# A nanobody against endoribonuclease YbeY

The starting design was a nanobody set against the strands and a neighbouring helix of endoribonuclease YbeY from the Patescibacteria group.

Target sequence: MISIEVMNLTKQKIAEKDVMLTIKKIIKKLRQKKGFSFLKTVDLSIAFIGEGEMKKINKKYRKINKPTDELSFLLSKTKTKLSGEILLCPTIINQKNYSLLTTHYSLKLNYLLAHAFLHLCGFDHKTNKQYKVMEKIAKKLY

Starting nanobody: QVQLVETGGGLVQPGGSLRLSCTASGFKLNVLFQTWYRQAPGKQRELVAVILPAFPVNNYTDSVRGRFTISRDNTKNMVYLQMNSLKPEDTAVYYCNVPSASSWGQGTQVTVSS

Residues are numbered sequentially along each chain, not by an antibody scheme. All structures and effects on binding here were computed from predicted interfaces, not measured.

In CDR1, the binder's F33 lay across target strand residues E5, V6, M7, S45 and A47. In CDR2, A54 and F55 made backbone hydrogen bonds to the target's E85, and F55 nestled among target I57, Y61, F73 and L87. In CDR3, P99 rested on target M7 and S100 hydrogen-bonded to target E5.

Each variant was made from the best design so far, called the parent, and compared with it.

## 1. Positions 33 and 100

Swapping F to Y at position 33 and S to T at position 100 gave a variant predicted to bind worse. It could not be placed reliably, so its contacts were unknown. The added hydroxyl may have suited F33's close-packed site poorly, or threonine's methyl may have disturbed the bonds to target E5.

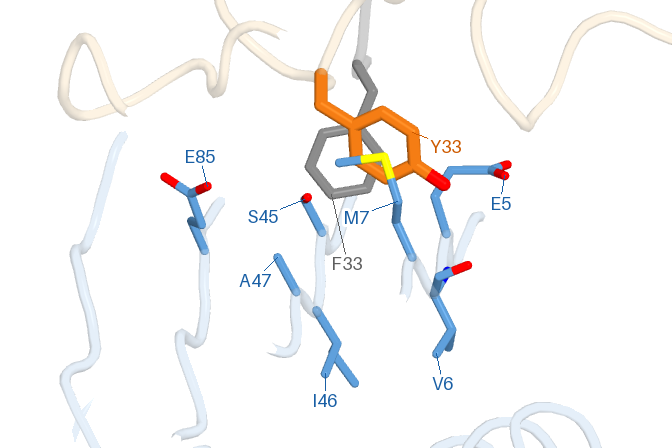
F to Y at position 33 near target E5, M7, S45 and A47, with the old side chain gray, the new one orange and target residues blue. The close-ups each come from a single predicted structure, whose polar contacts are dashed; the text goes by what most predictions agree on, which may be fewer bonds.

## 2. Positions 33 and 100

With F to Y at position 33 and S to Y at position 100, predicted affinity was lower. Again no dependable pose emerged. Y33 was the common suspect, although both variants also removed the serine that bonded to target E5.

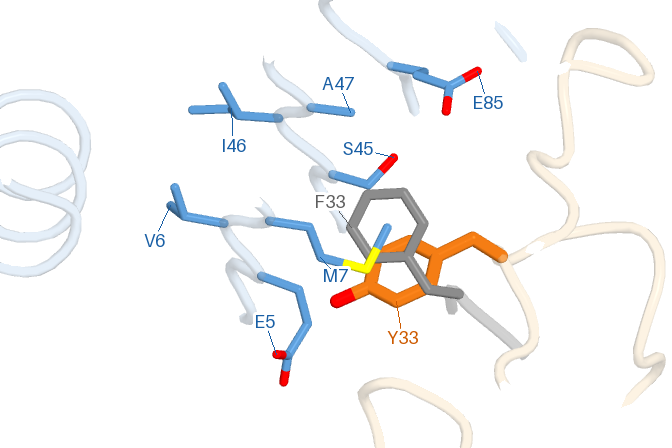
F to Y at position 33 among target E5, V6, M7, S45, I46, A47 and E85.

## 3. Position 100

S to Q at position 100 was predicted to be harmless. The pose was uncertain, leaving open whether glutamine inherited the bonds to target E5. Serine seemed dispensable, which tentatively pointed to Y33 in the earlier losses. The starting design remained the parent.

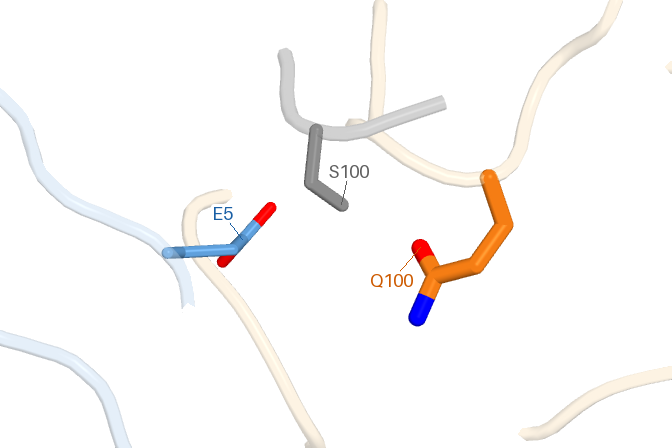
S to Q at position 100 beside target E5, with the variant overlaid on the parent's pose.

## 4. Positions 57 and 99

The variant with V to L at position 57 and P to R at position 99 was predicted to bind better and became the parent. L57 kept valine's contacts with target helix residues E53 and I57. R99 traded proline's contact with target M7 for a hydrogen bond to target S3, while the binder's L32 and S100 loosened their hold on target E5. A larger hydrophobe on the helix or a positive charge near the acidic strands could each have helped.

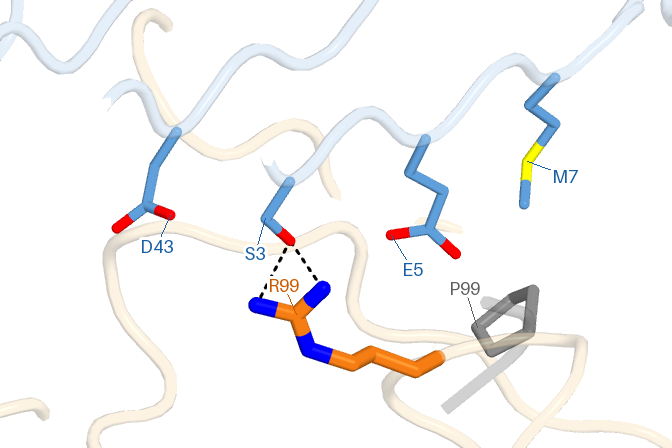
P to R at position 99 with target S3, E5, M7 and D43.

## 5. Position 31

Predicted affinity was about unchanged by V to A at position 31. Valine had only grazed target S45 and L75, and alanine grazed target D43 and S45, so there was apparently little to lose. The swap was not kept.

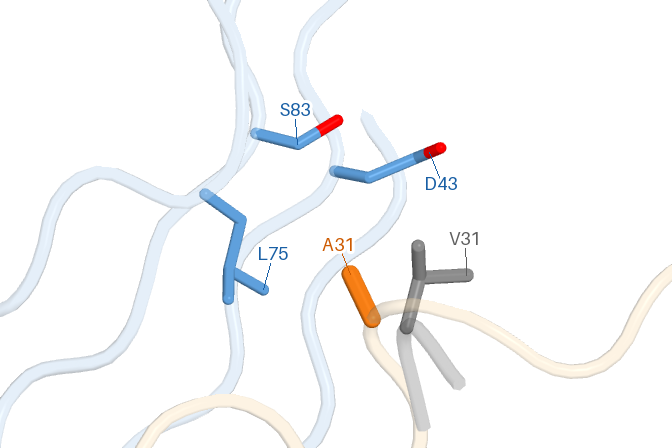
V to A at position 31 near target D43, L75 and S83.

## 6. Position 32

L to G at position 32 was predicted to be very helpful and was carried forward. Leucine had merely brushed target E5 and S45, and glycine did little more. The gains lay elsewhere: the binder's L57 reached target I49, framework D62 formed a salt bridge with target K11, and R99 formed one with target E5, although P53 left target E85. Removing the side chain, or freeing the backbone, probably let the nanobody settle more closely.

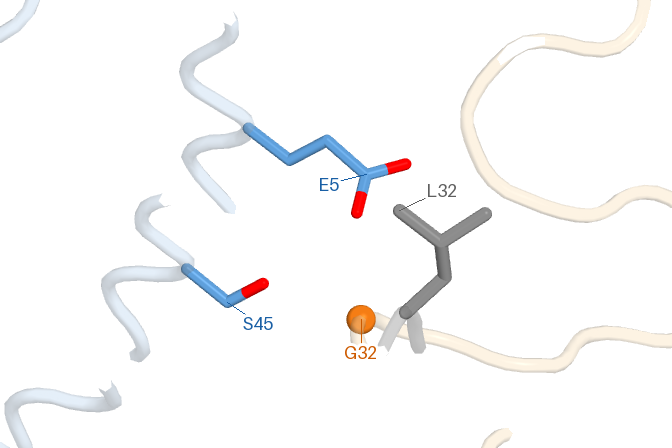
L to G at position 32 beside target E5 and S45.

## 7. Positions 33 and 59

Together, F to K at position 33 and N to H at position 59 were predicted to be harmful. F33 had covered target E5, M7, S45, I46 and A47. Lysine packed only against M7, though it hydrogen-bonded to S45 and the I46 backbone. H59 kept the contact with target L9 and bonded to target E53. The new polar bonds plausibly failed to repay the loss of a broad aromatic surface, but neither swap was tested alone.

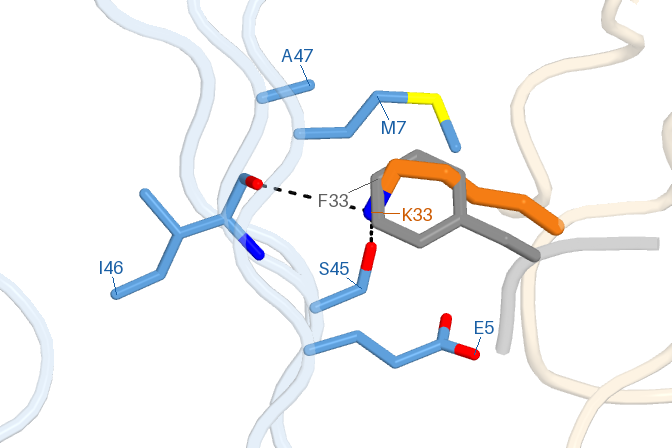
F to K at position 33 over target E5, M7, S45, I46 and A47.

## 8. Positions 31, 55, 56 and 58

This variant combined V to A at position 31, F to I at 55, P to D at 56 and N to T at 58, and it was predicted to bind better. All four passed into the new parent. I55 retained target Y61, F73 and L87, gave up I57 and E85, and gained a backbone hydrogen bond to Y61. A31, D56 and T58 only skimmed target L75, K60 and E53, respectively, and the binder's A54 lost its grip on target E85. The contacts did not clearly explain the gain, but the hydrophobic patch evidently accepted a non-aromatic residue.

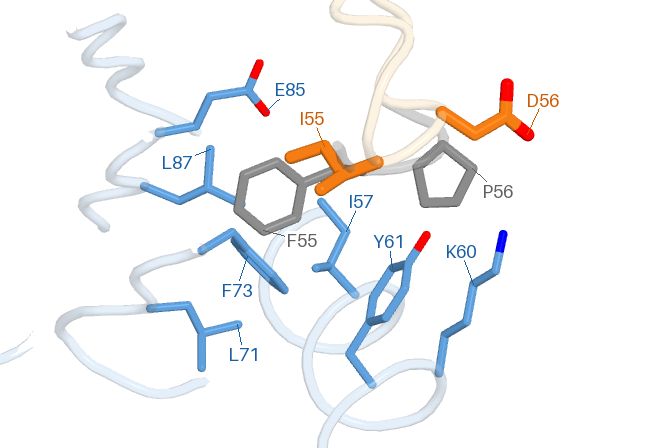
F to I at position 55 and P to D at position 56 near target I57, K60, Y61, F73 and L87.

## 9. Positions 52 and 58

Predicted affinity was much lower after L to I at position 52 and T to N at position 58. Leucine had rested against target E85, whereas isoleucine made only glancing contacts, and N58 had no consistent partner. The binder's L57 also lost target I49, and R99 lost a salt bridge to target D43. Since earlier parents had carried N58, isoleucine's branching near the backbone was the likelier cause.

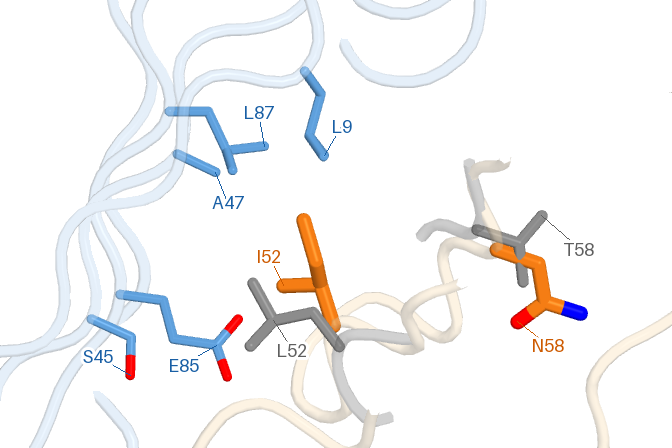
L to I at position 52 and T to N at position 58, shown with target L9, S45, A47, E85 and L87.

## 10. Positions 31, 33, 54 and 55

A variant carrying A to M at position 31, F to Y at 33, A to G at 54 and I to E at 55 was predicted to bind much worse. As with every Y33 variant, its pose was unreliable. Glycine removed the methyl that had met target L75, and glutamate brought a charge to the position facing target Y61, F73 and L87. Any of the four swaps could have contributed.

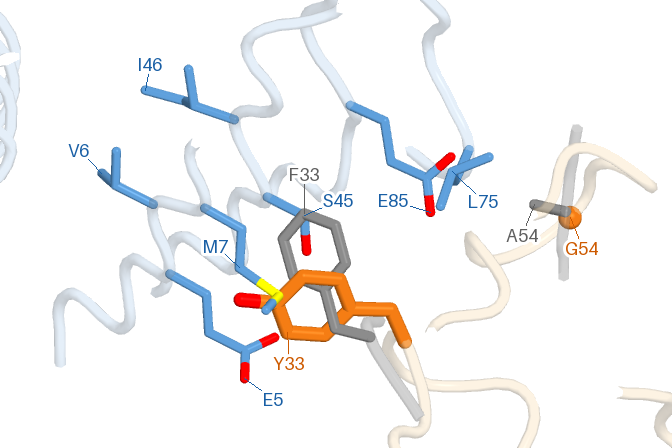
F to Y at position 33 and A to G at position 54, overlaid on the parent's pose near target E5, M7, S45, L75 and E85.

## 11. Positions 50 and 99

V to I at position 50 with R to N at position 99 was predicted to be very harmful. I50 touched target M7 and L9 just as valine had. Arginine, however, had formed salt bridges with target E5 and D43 and a hydrogen bond to S45, while the short, neutral asparagine managed only a backbone bond to E5. Lost charge pairing was the most natural explanation, though CDR2 contacts also rearranged.

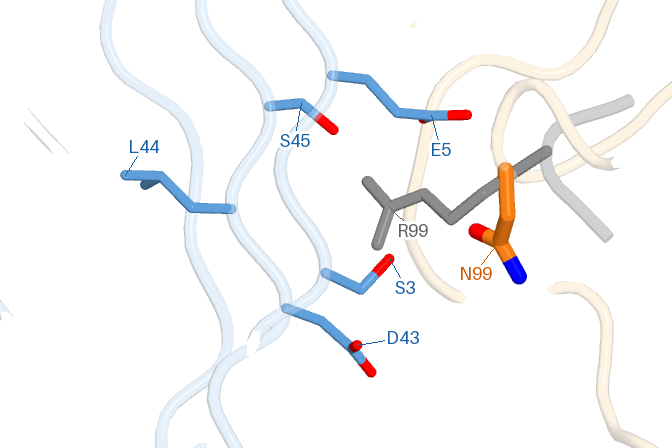
R to N at position 99 with target S3, E5, D43 and S45.

## 12. Position 100

On this parent, S to Q at position 100 left predicted affinity much the same and was not retained. Serine no longer had a lasting contact, and glutamine barely reached target D43. The binder's R99 gained a hydrogen bond to target S3, without evident benefit.

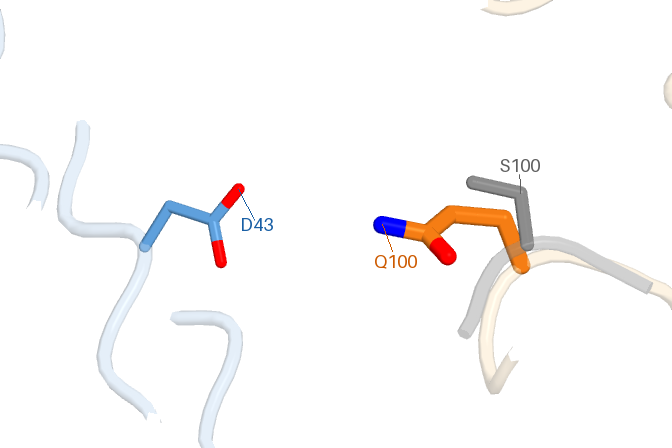
S to Q at position 100 near target D43.

## 13. Positions 52 and 101

With L to N at position 52 and A to S at position 101, the nanobody was predicted to bind much worse. N52 hydrogen-bonded to target E85 where leucine had packed against it, and S101 just brushed target S3. Meanwhile the binder's F33 left target E5 and I46 for E85 and L87. Leucine's bulk may have been holding that ring in place.

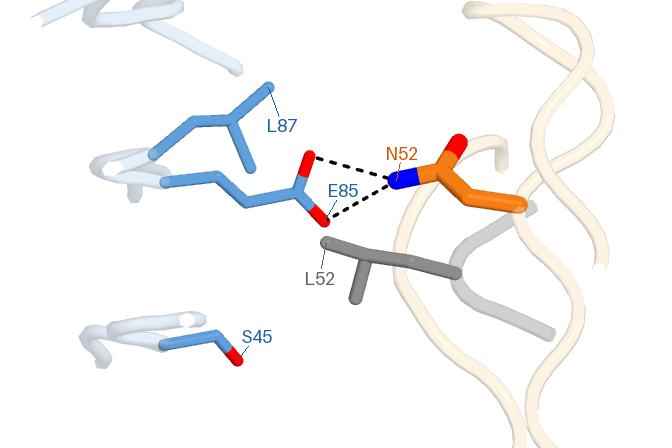
L to N at position 52 beside target S45, E85 and L87.

## 14. Position 54

A to W at position 54 was predicted to be neutral, so the parent stood. Both residues leaned on target L75. The large ring found no further partner, suggesting an open edge where bulk was tolerated but unrewarded.

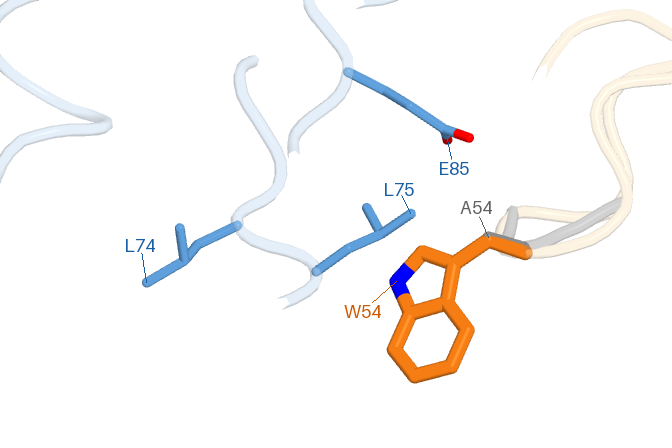
A to W at position 54 near target L74, L75 and E85.

## 15. Positions 57 and 100

Predicted affinity was higher with L to F at position 57 and S to Q at position 100, and this variant became the parent. F57 kept target I49, E53 and I57 and added L9, spanning from the helix to a loop. The binder's A54 regained its backbone bond to target E85, while I55 exchanged target L87 for I57. Q100 made no regular contact and had been neutral alone, so the larger ring probably supplied the gain.

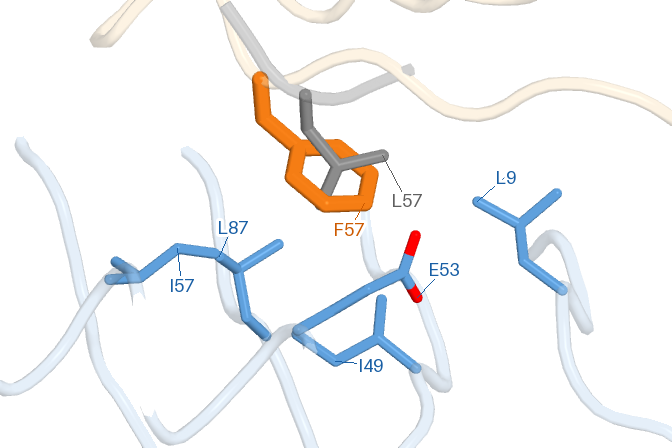
L to F at position 57 among target L9, I49, E53, I57 and L87.

## 16. Positions 29 and 52

The pairing of L to S at position 29 and L to N at position 52 was predicted to bind far worse. Neither residue at 29 engaged the target consistently. N52 again bonded to target E85, the binder's F33 again moved from target E5 and I46 toward E85 and L87, and the whole pose shifted. The same pattern with a different partner swap implicated N52.

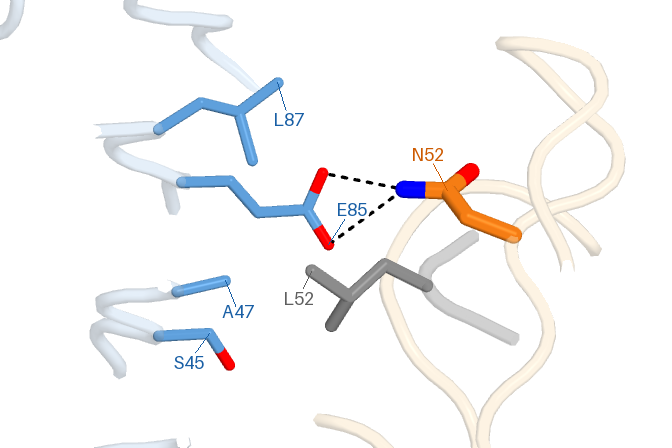
L to N at position 52 with target S45, A47, E85 and L87.

## The final design

Variant 15 was the best overall, predicted to bind far better than the starting design and with a confidently modelled interface. It carried A31, G32, I55, D56, F57, T58, R99 and Q100.

Final nanobody: QVQLVETGGGLVQPGGSLRLSCTASGFKLNAGFQTWYRQAPGKQRELVAVILPAIDFTNYTDSVRGRFTISRDNTKNMVYLQMNSLKPEDTAVYYCNVRQASSWGQGTQVTVSS

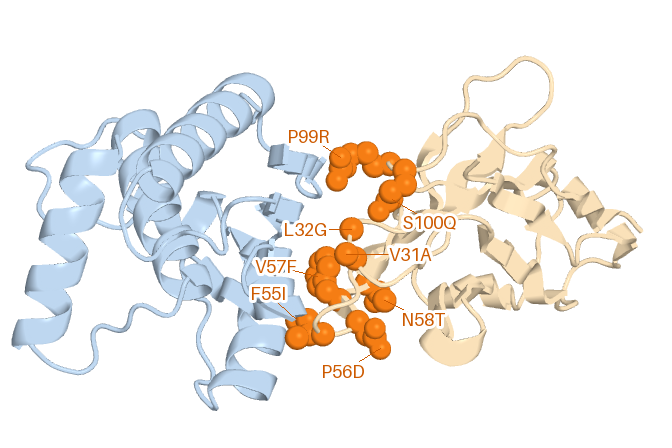
The final complex, with the target pale blue, the binder pale orange and side chains that differ from the start as orange spheres.

## What the target wants

The predictions favored a hydrophobic core on the binder: F33 across the target's strands, L52 against target E85, a nonpolar residue at 55 on target I57, Y61 and F73, and an aromatic at 57 reaching target L9, I49 and the helix. Around it, they favored a long positive side chain at 99, paired with target E5 and D43, while the binder's D62 met target K11. Glycine at 32 gave the clearest gain from a single swap, apparently by making room. Binder positions 31, 54 and 100 tolerated the single swaps tried.

The predictions argued against tyrosine or lysine at 33, isoleucine or asparagine at 52, asparagine at 99 and, more tentatively, a charge at 55, although each was tried only alongside other swaps. At 33 and 52, variants that traded hydrophobic packing for new hydrogen bonds were consistently predicted to bind worse.